The binder covered a helical face of NAS2 from Candida, where a strip of hydrophobic side chains ran between lysines and glutamates. It was a 63-residue minibinder that met this face with two helices.

Target sequence: MSTSNSTSESNDSGFQGLMKSLNLDPNQYKVYDKSEFPHKTFQELSQIKTNIESQLKNLFDLLKYQHNVDMDSPLVTKDGFPRSDIDVVSIRLIRTHIIRLKNDYKNLLEVLESKMEEEFARLKKEAEK

Starting binder: MSELKRLREKFRDLAIERYKYEVKPLKAAGLENSPEYKKAQRRFERMVEILKEMEKLDKKLSQ

Backbone model:
């Protein structure tokens, strides 16, 4: 019986190892569990938003300036072999983390929107008194 | 400053951010017929309607 790759969050150890090898703070380069967002305050969510935005900027810069690639640059030659002029393993780890963060960001904005709608509903109800 | 005015400002900022992050890149990439674009556009339009409701209520309460 084949297993799915649904545990990709728990497999962030390669990326964390890369960040440590670059002397980058692992607490500044983490992913988030969307199920925890509804339980957080506006201030906490705003800090997470800022962290995700900072991570994305820094990781795109890392791809561009240190590895000379973007998200769409080919990592294999026309013959299907990994390029020898770039660090393919590190690049794949960075790209995967970026994709996860973009999804985390989308989920965060959805929760912020939902919380603001709930607050508006409350204010409407109070205005009816 | 009323709670409603502050909420409207925060909600407007969020709508702008969602447009910039979700809608604008897909439009620039020519993906306006994609399911992702249609979902993002519907969400943005809904947020605009909510902003109109907030403004209407605020105006009513100021009178």
């Amino acid at each position: 019986m084949s297993t799915s790759n649904s545990t990709s969050e728990s497999n962030d150890s390669g990326f964390q190892g890369l960040m440590k090898s670059l002397n980058l703070d692992p607490n500044q380069y983490k992913v988030y569990d969307k199920s925890e967002f509804p339980h957080k305050t506006f201030q906490e969510l705003s800090q997470i938003k800022t962290n995700i935005e900072s991570q994305l900027k820094n990781l795109f810069d890392l791809l561009k300036y240190q590895h000379n690639v973007d998200m769409d640059s080919p990592l294999v030659t026309k013959d299907g072999f990994p390029r020898s002029d770039i660090d393919v393993v590190s690049i794949r780890l960075i790209r995967t983390h970026i994709i996860r963060l973009k999804n985390d960001y989308k989920n965060l904005l959805e929760v912020l929107e939902s919380k603001m709608e709930e607050e508006f509903a409350r204010l409407k109800k109070e205005a009816e008194k | 400053m009323s709670e409603l005015k502050r909420l409207r400002e925060k909600f407007r900022d969020l709508a702008i951010e969602r447009y910039k992050y979700e809608v604008k890149p897909l439009k620039a990439a020519g993906l306006e017929n994609s399911p992702e674009y249609k979902k993002a556009q519907r969400r943005f339009e809904r947020m605009v309607e909510i902003l109109k409701e907030m403004e209407k209520l605020d105006k009513k309460l100021s009178q």

All structures and outcomes here were computed rather than measured, so every statement about binding rests on a predicted interface.

At the start, the binder's first helix lay along the target's Tyr105, Leu109, Leu112, Met116, Phe120 and Leu123. Its second helix shared Phe120 and offered arginines to the target's Glu110, Glu113 and Glu117. Each round made two substitutions in the binder, always starting from the running best.

## Round 1: positions 11 and 21

Phe11→Tyr and Tyr21→Phe, both in the first helix, were modelled together and appeared to enhance binding. Phe11 had packed against the target's Glu113, Met116 and Glu117. Tyr11 kept the last two, and added a hydrogen bond to Glu117. Tyr21 had touched only the target's Tyr105, whereas Phe21 also reached Lys102 and Lys106, whose long carbon chains can cushion a nonpolar ring. Either change could explain the gain, and both were carried forward.

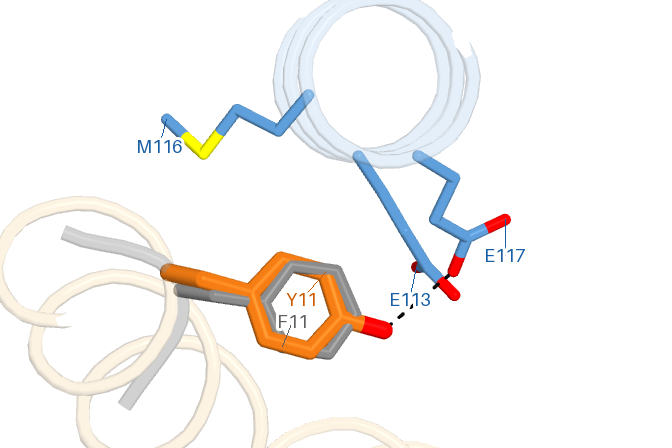
Phe11→Tyr beside the target's Glu113, Met116 and Glu117, with the old side chain gray, the new one orange and target residues blue. In every panel, a dashed line is a polar contact in that particular model; a bond that most other predictions lack is treated as absent in the text.

## Round 2: positions 18 and 22

The predicted interaction of the Arg18→Leu, Glu22→Asp variant kept about the strength of the running best. In the first helix, Leu18 preserved the arginine's packing on the target's Leu109 but gave up its salt bridges to Glu110 and Glu113. Asp22 formed a salt bridge with the target's Lys106, which Glu22 had only grazed. The changes may have offset each other, or both mattered little. Neither was kept.

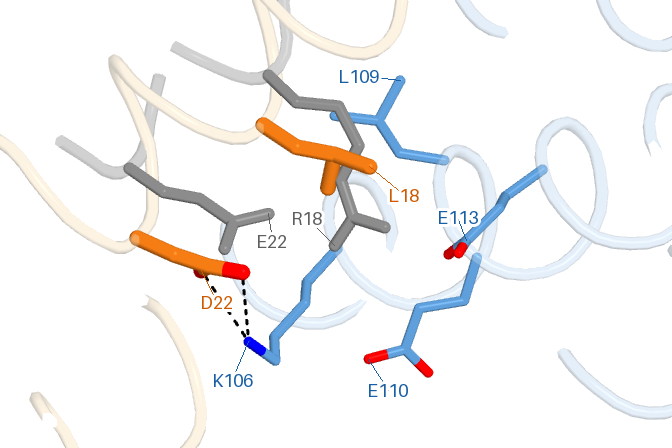
Arg18→Leu and Glu22→Asp with the target's Lys106, Leu109, Glu110 and Glu113.

## Round 3: positions 41 and 43

Within the binder's second helix, Gln41→Lys and Arg43→His did not appreciably alter predicted affinity. Position 41 had no lasting contact with the target as either residue. Arg43 had only brushed the target's Glu113, while His43 packed against it and made a hydrogen bond. That closer contact brought no evident benefit, and the running best stood.

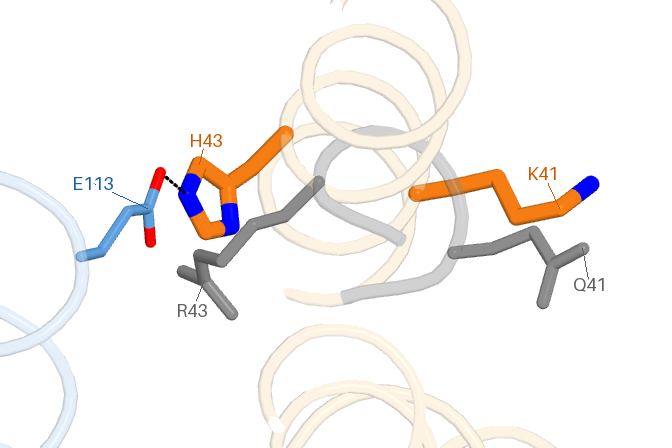
Arg43→His and Gln41→Lys, shown with the target's Glu113.

## Round 4: positions 17 and 22

With Glu17→Asp and Glu22→Ala in the first helix, predicted affinity improved over the running best. Glu17 had hydrogen-bonded to the target's Tyr105. The shorter Asp17 instead packed against the target's Lys49 and formed a salt bridge with it, though it too lay near the like charge of the target's Glu53. Ala22 gave up a marginal contact with the target's Lys106.

The binder's arginines also rearranged: Arg43 gained salt bridges to Glu113 and Glu117, while Arg18 lost one to Glu110 and Arg46 one to Glu113. The Lys49 pairing was a plausible source of the gain, although alanine's preference for helices could have contributed. Both substitutions were carried forward.

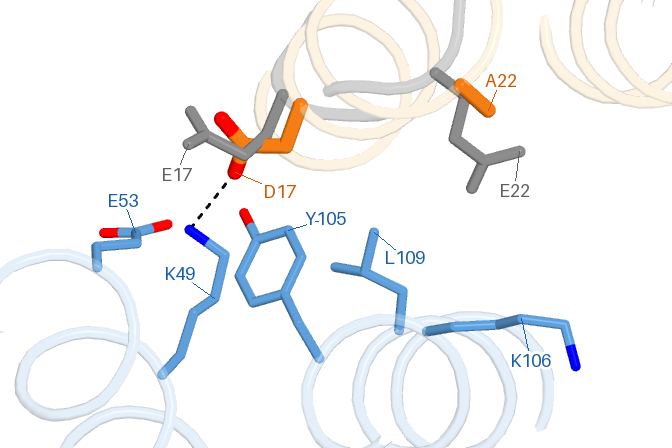
Glu17→Asp and Glu22→Ala with the target's Lys49, Glu53, Tyr105, Lys106 and Leu109.

## Round 5: positions 11 and 53

The sequence containing Tyr11→Trp and Glu53→Phe was predicted to bind much more loosely. Trp11 stayed on the target's Met116 but traded Glu117 and its hydrogen bond for Phe42, Glu119 and Phe120. In the binder's second helix, Phe53 still packed on the target's Phe120 but could no longer form a salt bridge with Lys124. The binder's Leu4 and Leu7 also lost packing, suggesting that the added bulk displaced them. The pair was dropped.

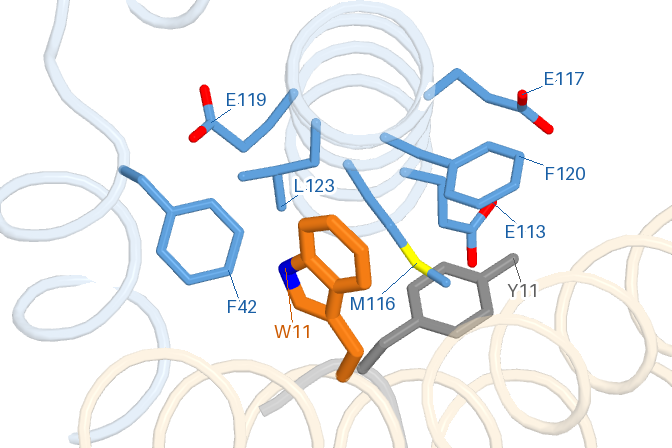
Tyr11→Trp among the target's Phe42, Glu113, Met116, Glu117, Glu119, Phe120 and Leu123.

## Round 6: positions 10 and 17

The Lys10→Tyr, Asp17→Tyr variant was expected to bind far less tightly than the running best. Position 10, in the first helix, left the target's Met116 for Phe42. Tyr17 lay against the target's Tyr105 and Leu109, abandoning the salt bridge to Lys49, and the binder's Leu14 lost its contact with Leu112. The new aromatic packing apparently did not replace what was lost, and the variant was set aside.

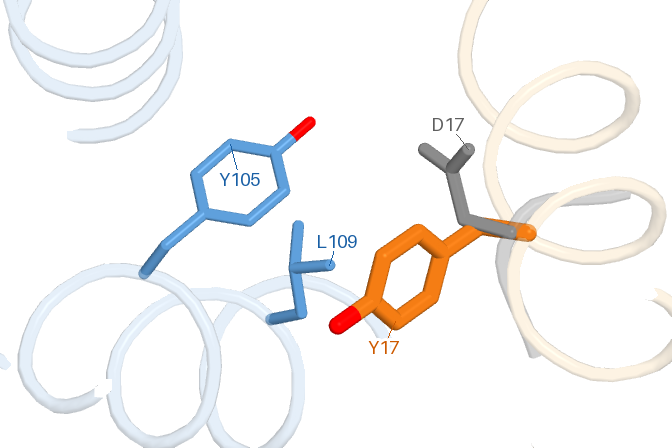
Asp17→Tyr with the target's Tyr105 and Leu109, the old binder laid onto the new pose.

## Round 7: positions 11 and 21

Tyr11→Glu and Phe21→Met, modelled together, appeared to impair binding severely. Glu11 retained the target's Met116 but lost the packing and hydrogen bond with Glu117, and it brought a negative charge to an already acidic patch. Phe21 had by now spanned the target's Lys102, Tyr105, Lys106 and Leu109; the flexible Met21 missed Lys102. Losing either ring could have been costly, and both stayed in the running best.

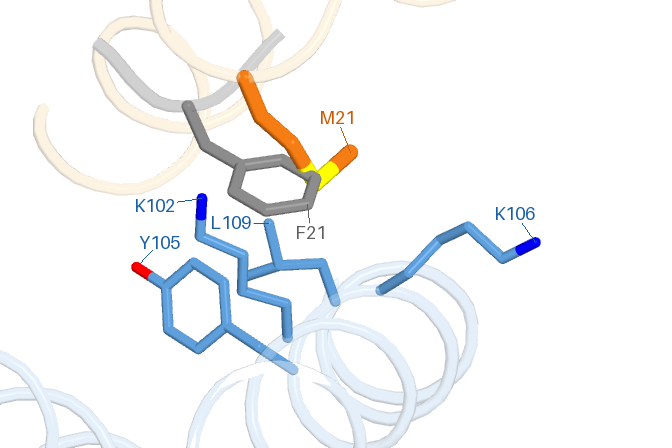
Phe21→Met with the target's Lys102, Tyr105, Lys106 and Leu109.

## Round 8: positions 10 and 54

The modelled interaction of the Lys10→Tyr, Met54→Tyr variant lost strength against the running best. This time Tyr10 stayed on the target's Met116 and added a hydrogen bond to its Ser46. In the second helix, Tyr54 kept the methionine's contact with the target's Phe120 and added Lys124. However, the binder's Leu7, Leu14 and Glu53 each lost a packing partner, so the rings may have gained contacts at their neighbours' expense. Neither was retained.

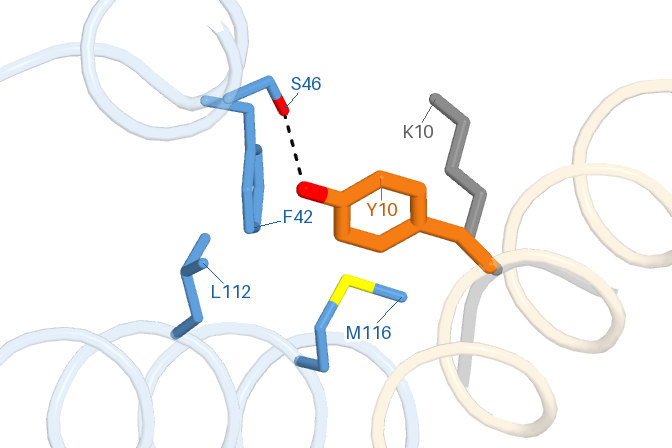
Lys10→Tyr with the target's Phe42, Ser46, Leu112 and Met116.

## Round 9: positions 43 and 53

Within the second helix, Arg43→His and Glu53→Asp left predicted affinity about the same. His43 replaced salt bridges to the target's Glu113 and Glu117 with a hydrogen bond to Glu113, while the binder's Arg46 picked up Glu117, perhaps compensating. The shorter Asp53 still packed on the target's Phe120 but lost the salt bridge to Lys124, which therefore looked dispensable. The running best was unchanged.

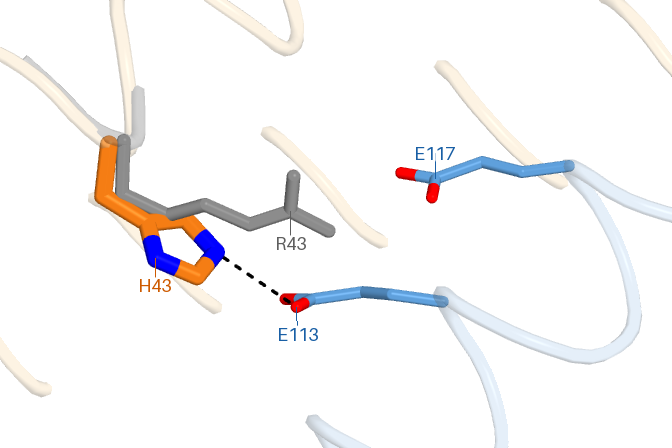
Arg43→His with the target's Glu113 and Glu117.

## Round 10: positions 3 and 18

With Glu3→Arg and Arg18→Tyr, predicted affinity remained near that of the running best. At the start of the first helix, Glu3 had paired with the target's Arg122 while lying close to Glu119. Arg3 paired with Glu119 and Glu126 instead, and both residues packed on Leu123. This mixed patch seemed to accept either charge. Tyr18 lost the arginine's salt bridge to the target's Glu113 and only skimmed Leu109, but the binder's Arg46 took up Glu113. The pair was not adopted.

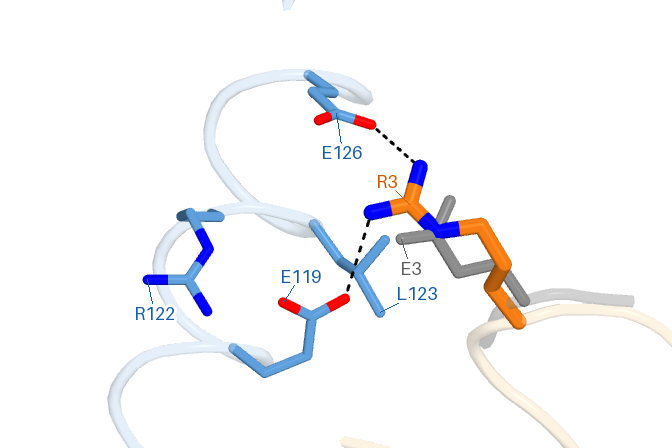
Glu3→Arg with the target's Glu119, Arg122, Leu123 and Glu126.

## Round 11: positions 7 and 17

The sequence containing Leu7→His and Asp17→Met was computed to bind far more loosely. In the first helix, His7 kept the leucine's contacts with the target's Met116, Glu119 and Phe120 and added a hydrogen bond to the Met116 backbone. Even so, a polar ring may have suited this largely hydrophobic spot poorly. Met17 lost the salt bridge to the target's Lys49 and scarcely reached Tyr105 and Leu109. Both were discarded.

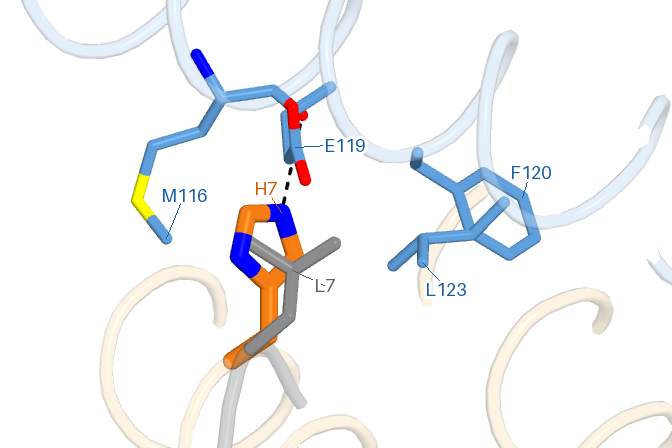
Leu7→His with the target's Met116, Glu119, Phe120 and Leu123.

## Round 12: positions 4 and 50

The Leu4→Lys, Ile50→Met variant was expected to bind less tightly than the running best. Leu4 had covered the target's Phe120 and Leu123, but Lys4 made no stable contact. In the second helix, Met50 kept the target's Glu117 and Phe120 and added Met116. The binder's Leu7 shifted from its usual partners to the target's Phe42. The loss of hydrophobic packing early in the first helix was a likely cause, though Met50 may have contributed. Neither was kept.

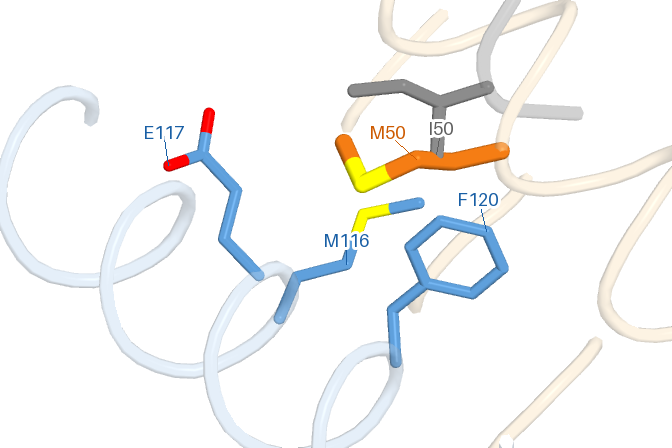
Ile50→Met with the target's Met116, Glu117 and Phe120.

## Round 13: positions 10 and 47

The model with Lys10→Ile and Met47→Asn showed greatly impaired binding. Ile10 kept the target's Met116 and added Phe42. In the second helix, Asn47 exchanged the methionine's packing on the target's Glu113 for a hydrogen bond. These local changes did not explain so large a drop, although the binder's Asp17, Arg18 and Phe21 all lost some packing, and both new residues favor helices less than the old ones. The running best stood.

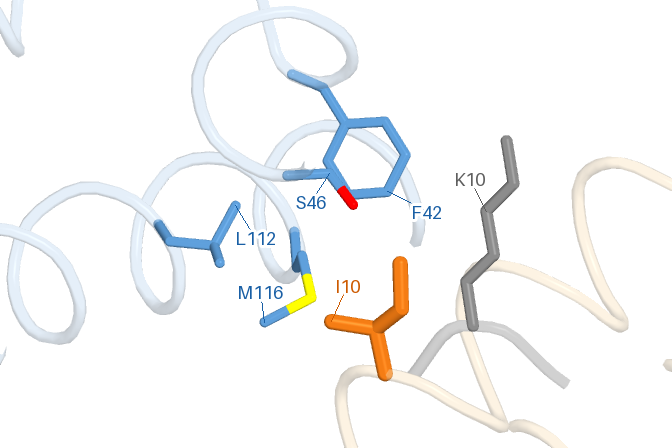
Lys10→Ile with the target's Phe42, Ser46, Leu112 and Met116.

## Round 14: positions 10 and 17

The predicted interaction of the Lys10→Gln, Asp17→Gly variant was much weaker than that of the running best. Gln10 touched the target's Phe42 as well as Met116. Gly17 had no side chain to offer the target's Lys49 and may also have loosened the helix; one turn along, the binder's Phe21 lost Lys102 and Lys106. The pair was dropped.

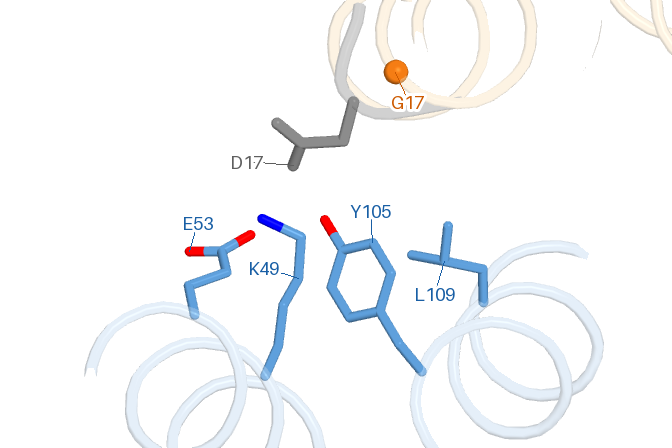
Asp17→Gly with the target's Lys49, Glu53, Tyr105 and Leu109.

## Round 15: positions 10 and 17

Within the binder, Lys10→Ala and Asp17→Lys sharply decreased predicted affinity. Ala10 still touched the target's Met116. Lys17, now carrying the same charge as the target's Lys49, lost that salt bridge and rested on Tyr105. As with tyrosine, methionine and glycine, removing the acid at position 17 accompanied a large loss, though always alongside a second substitution. Neither change was retained.

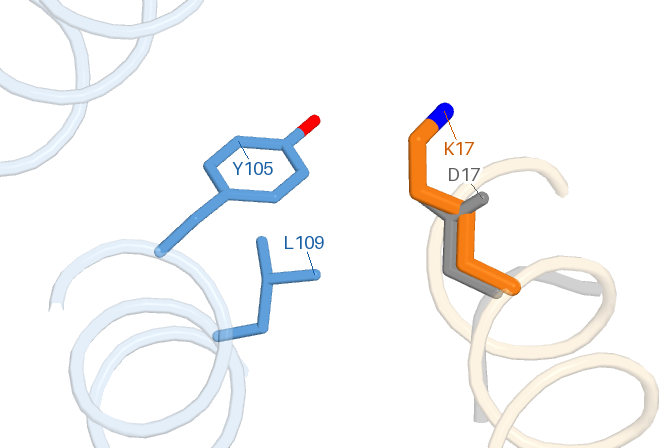
Asp17→Lys with the target's Tyr105 and Leu109, the old binder laid onto the new pose.

## Round 16: positions 11 and 21

With Tyr11→Thr and Phe21→Met, predicted affinity fell far below the running best. The small Thr11 kept the target's Met116 but lost Glu117 and the hydrogen bond. Met21 held only Tyr105 of the phenylalanine's four target partners. As in round 7, both rings were removed at once, so their contributions could not be separated. The variant was set aside.

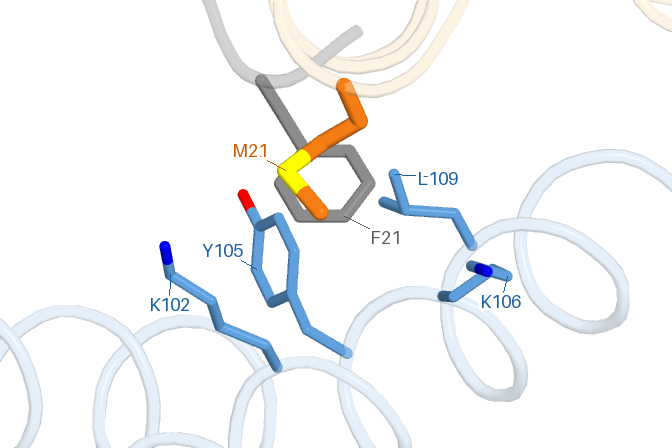
Phe21→Met with the target's Lys102, Tyr105, Lys106 and Leu109.

## What the predictions favored

The best design overall came from round 4 and carried Phe11→Tyr, Glu17→Asp, Tyr21→Phe and Glu22→Ala. It had a confidently modelled interface and was predicted to bind better than the start.

Final binder: MSELKRLREKYRDLAIDRYKFAVKPLKAAGLENSPEYKKAQRRFERMVEILKEMEKLDKKLSQ

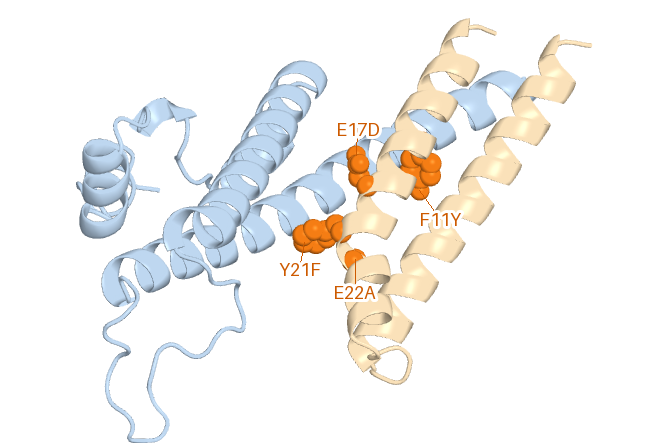
The whole final complex, with the target pale blue, the binder pale orange and the side chains that differ from the start as orange spheres.

Because substitutions came in pairs, preferences at single positions remained inferences. The predictions favored a binder with nonpolar side chains over the target's hydrophobic strip: Leu4, Leu7, Leu14, Ile50 and Met54 together covered Leu112, Met116, Phe120 and Leu123. They also favored Tyr11 packing on Met116 and hydrogen-bonding to Glu117, a short acid at position 17 facing the target's Lys49, and Phe21 lying across the target's Lys102, Tyr105, Lys106 and Leu109. Lys10 and Met47 seemed worth keeping, since every variant replacing either fared worse.

The binder's positions 3, 18, 41 and 43 tolerated the replacements tried, as did position 53 when it stayed acidic, and trading their salt bridges brought no predicted gain. The predictions argued against removing the acid at 17, losing the rings at 11 and 21 together, placing polar residues at 4 or 7, and adding bulky aromatics around the target's Met116 and Phe120, where new contacts came with the loss of existing leucine packing.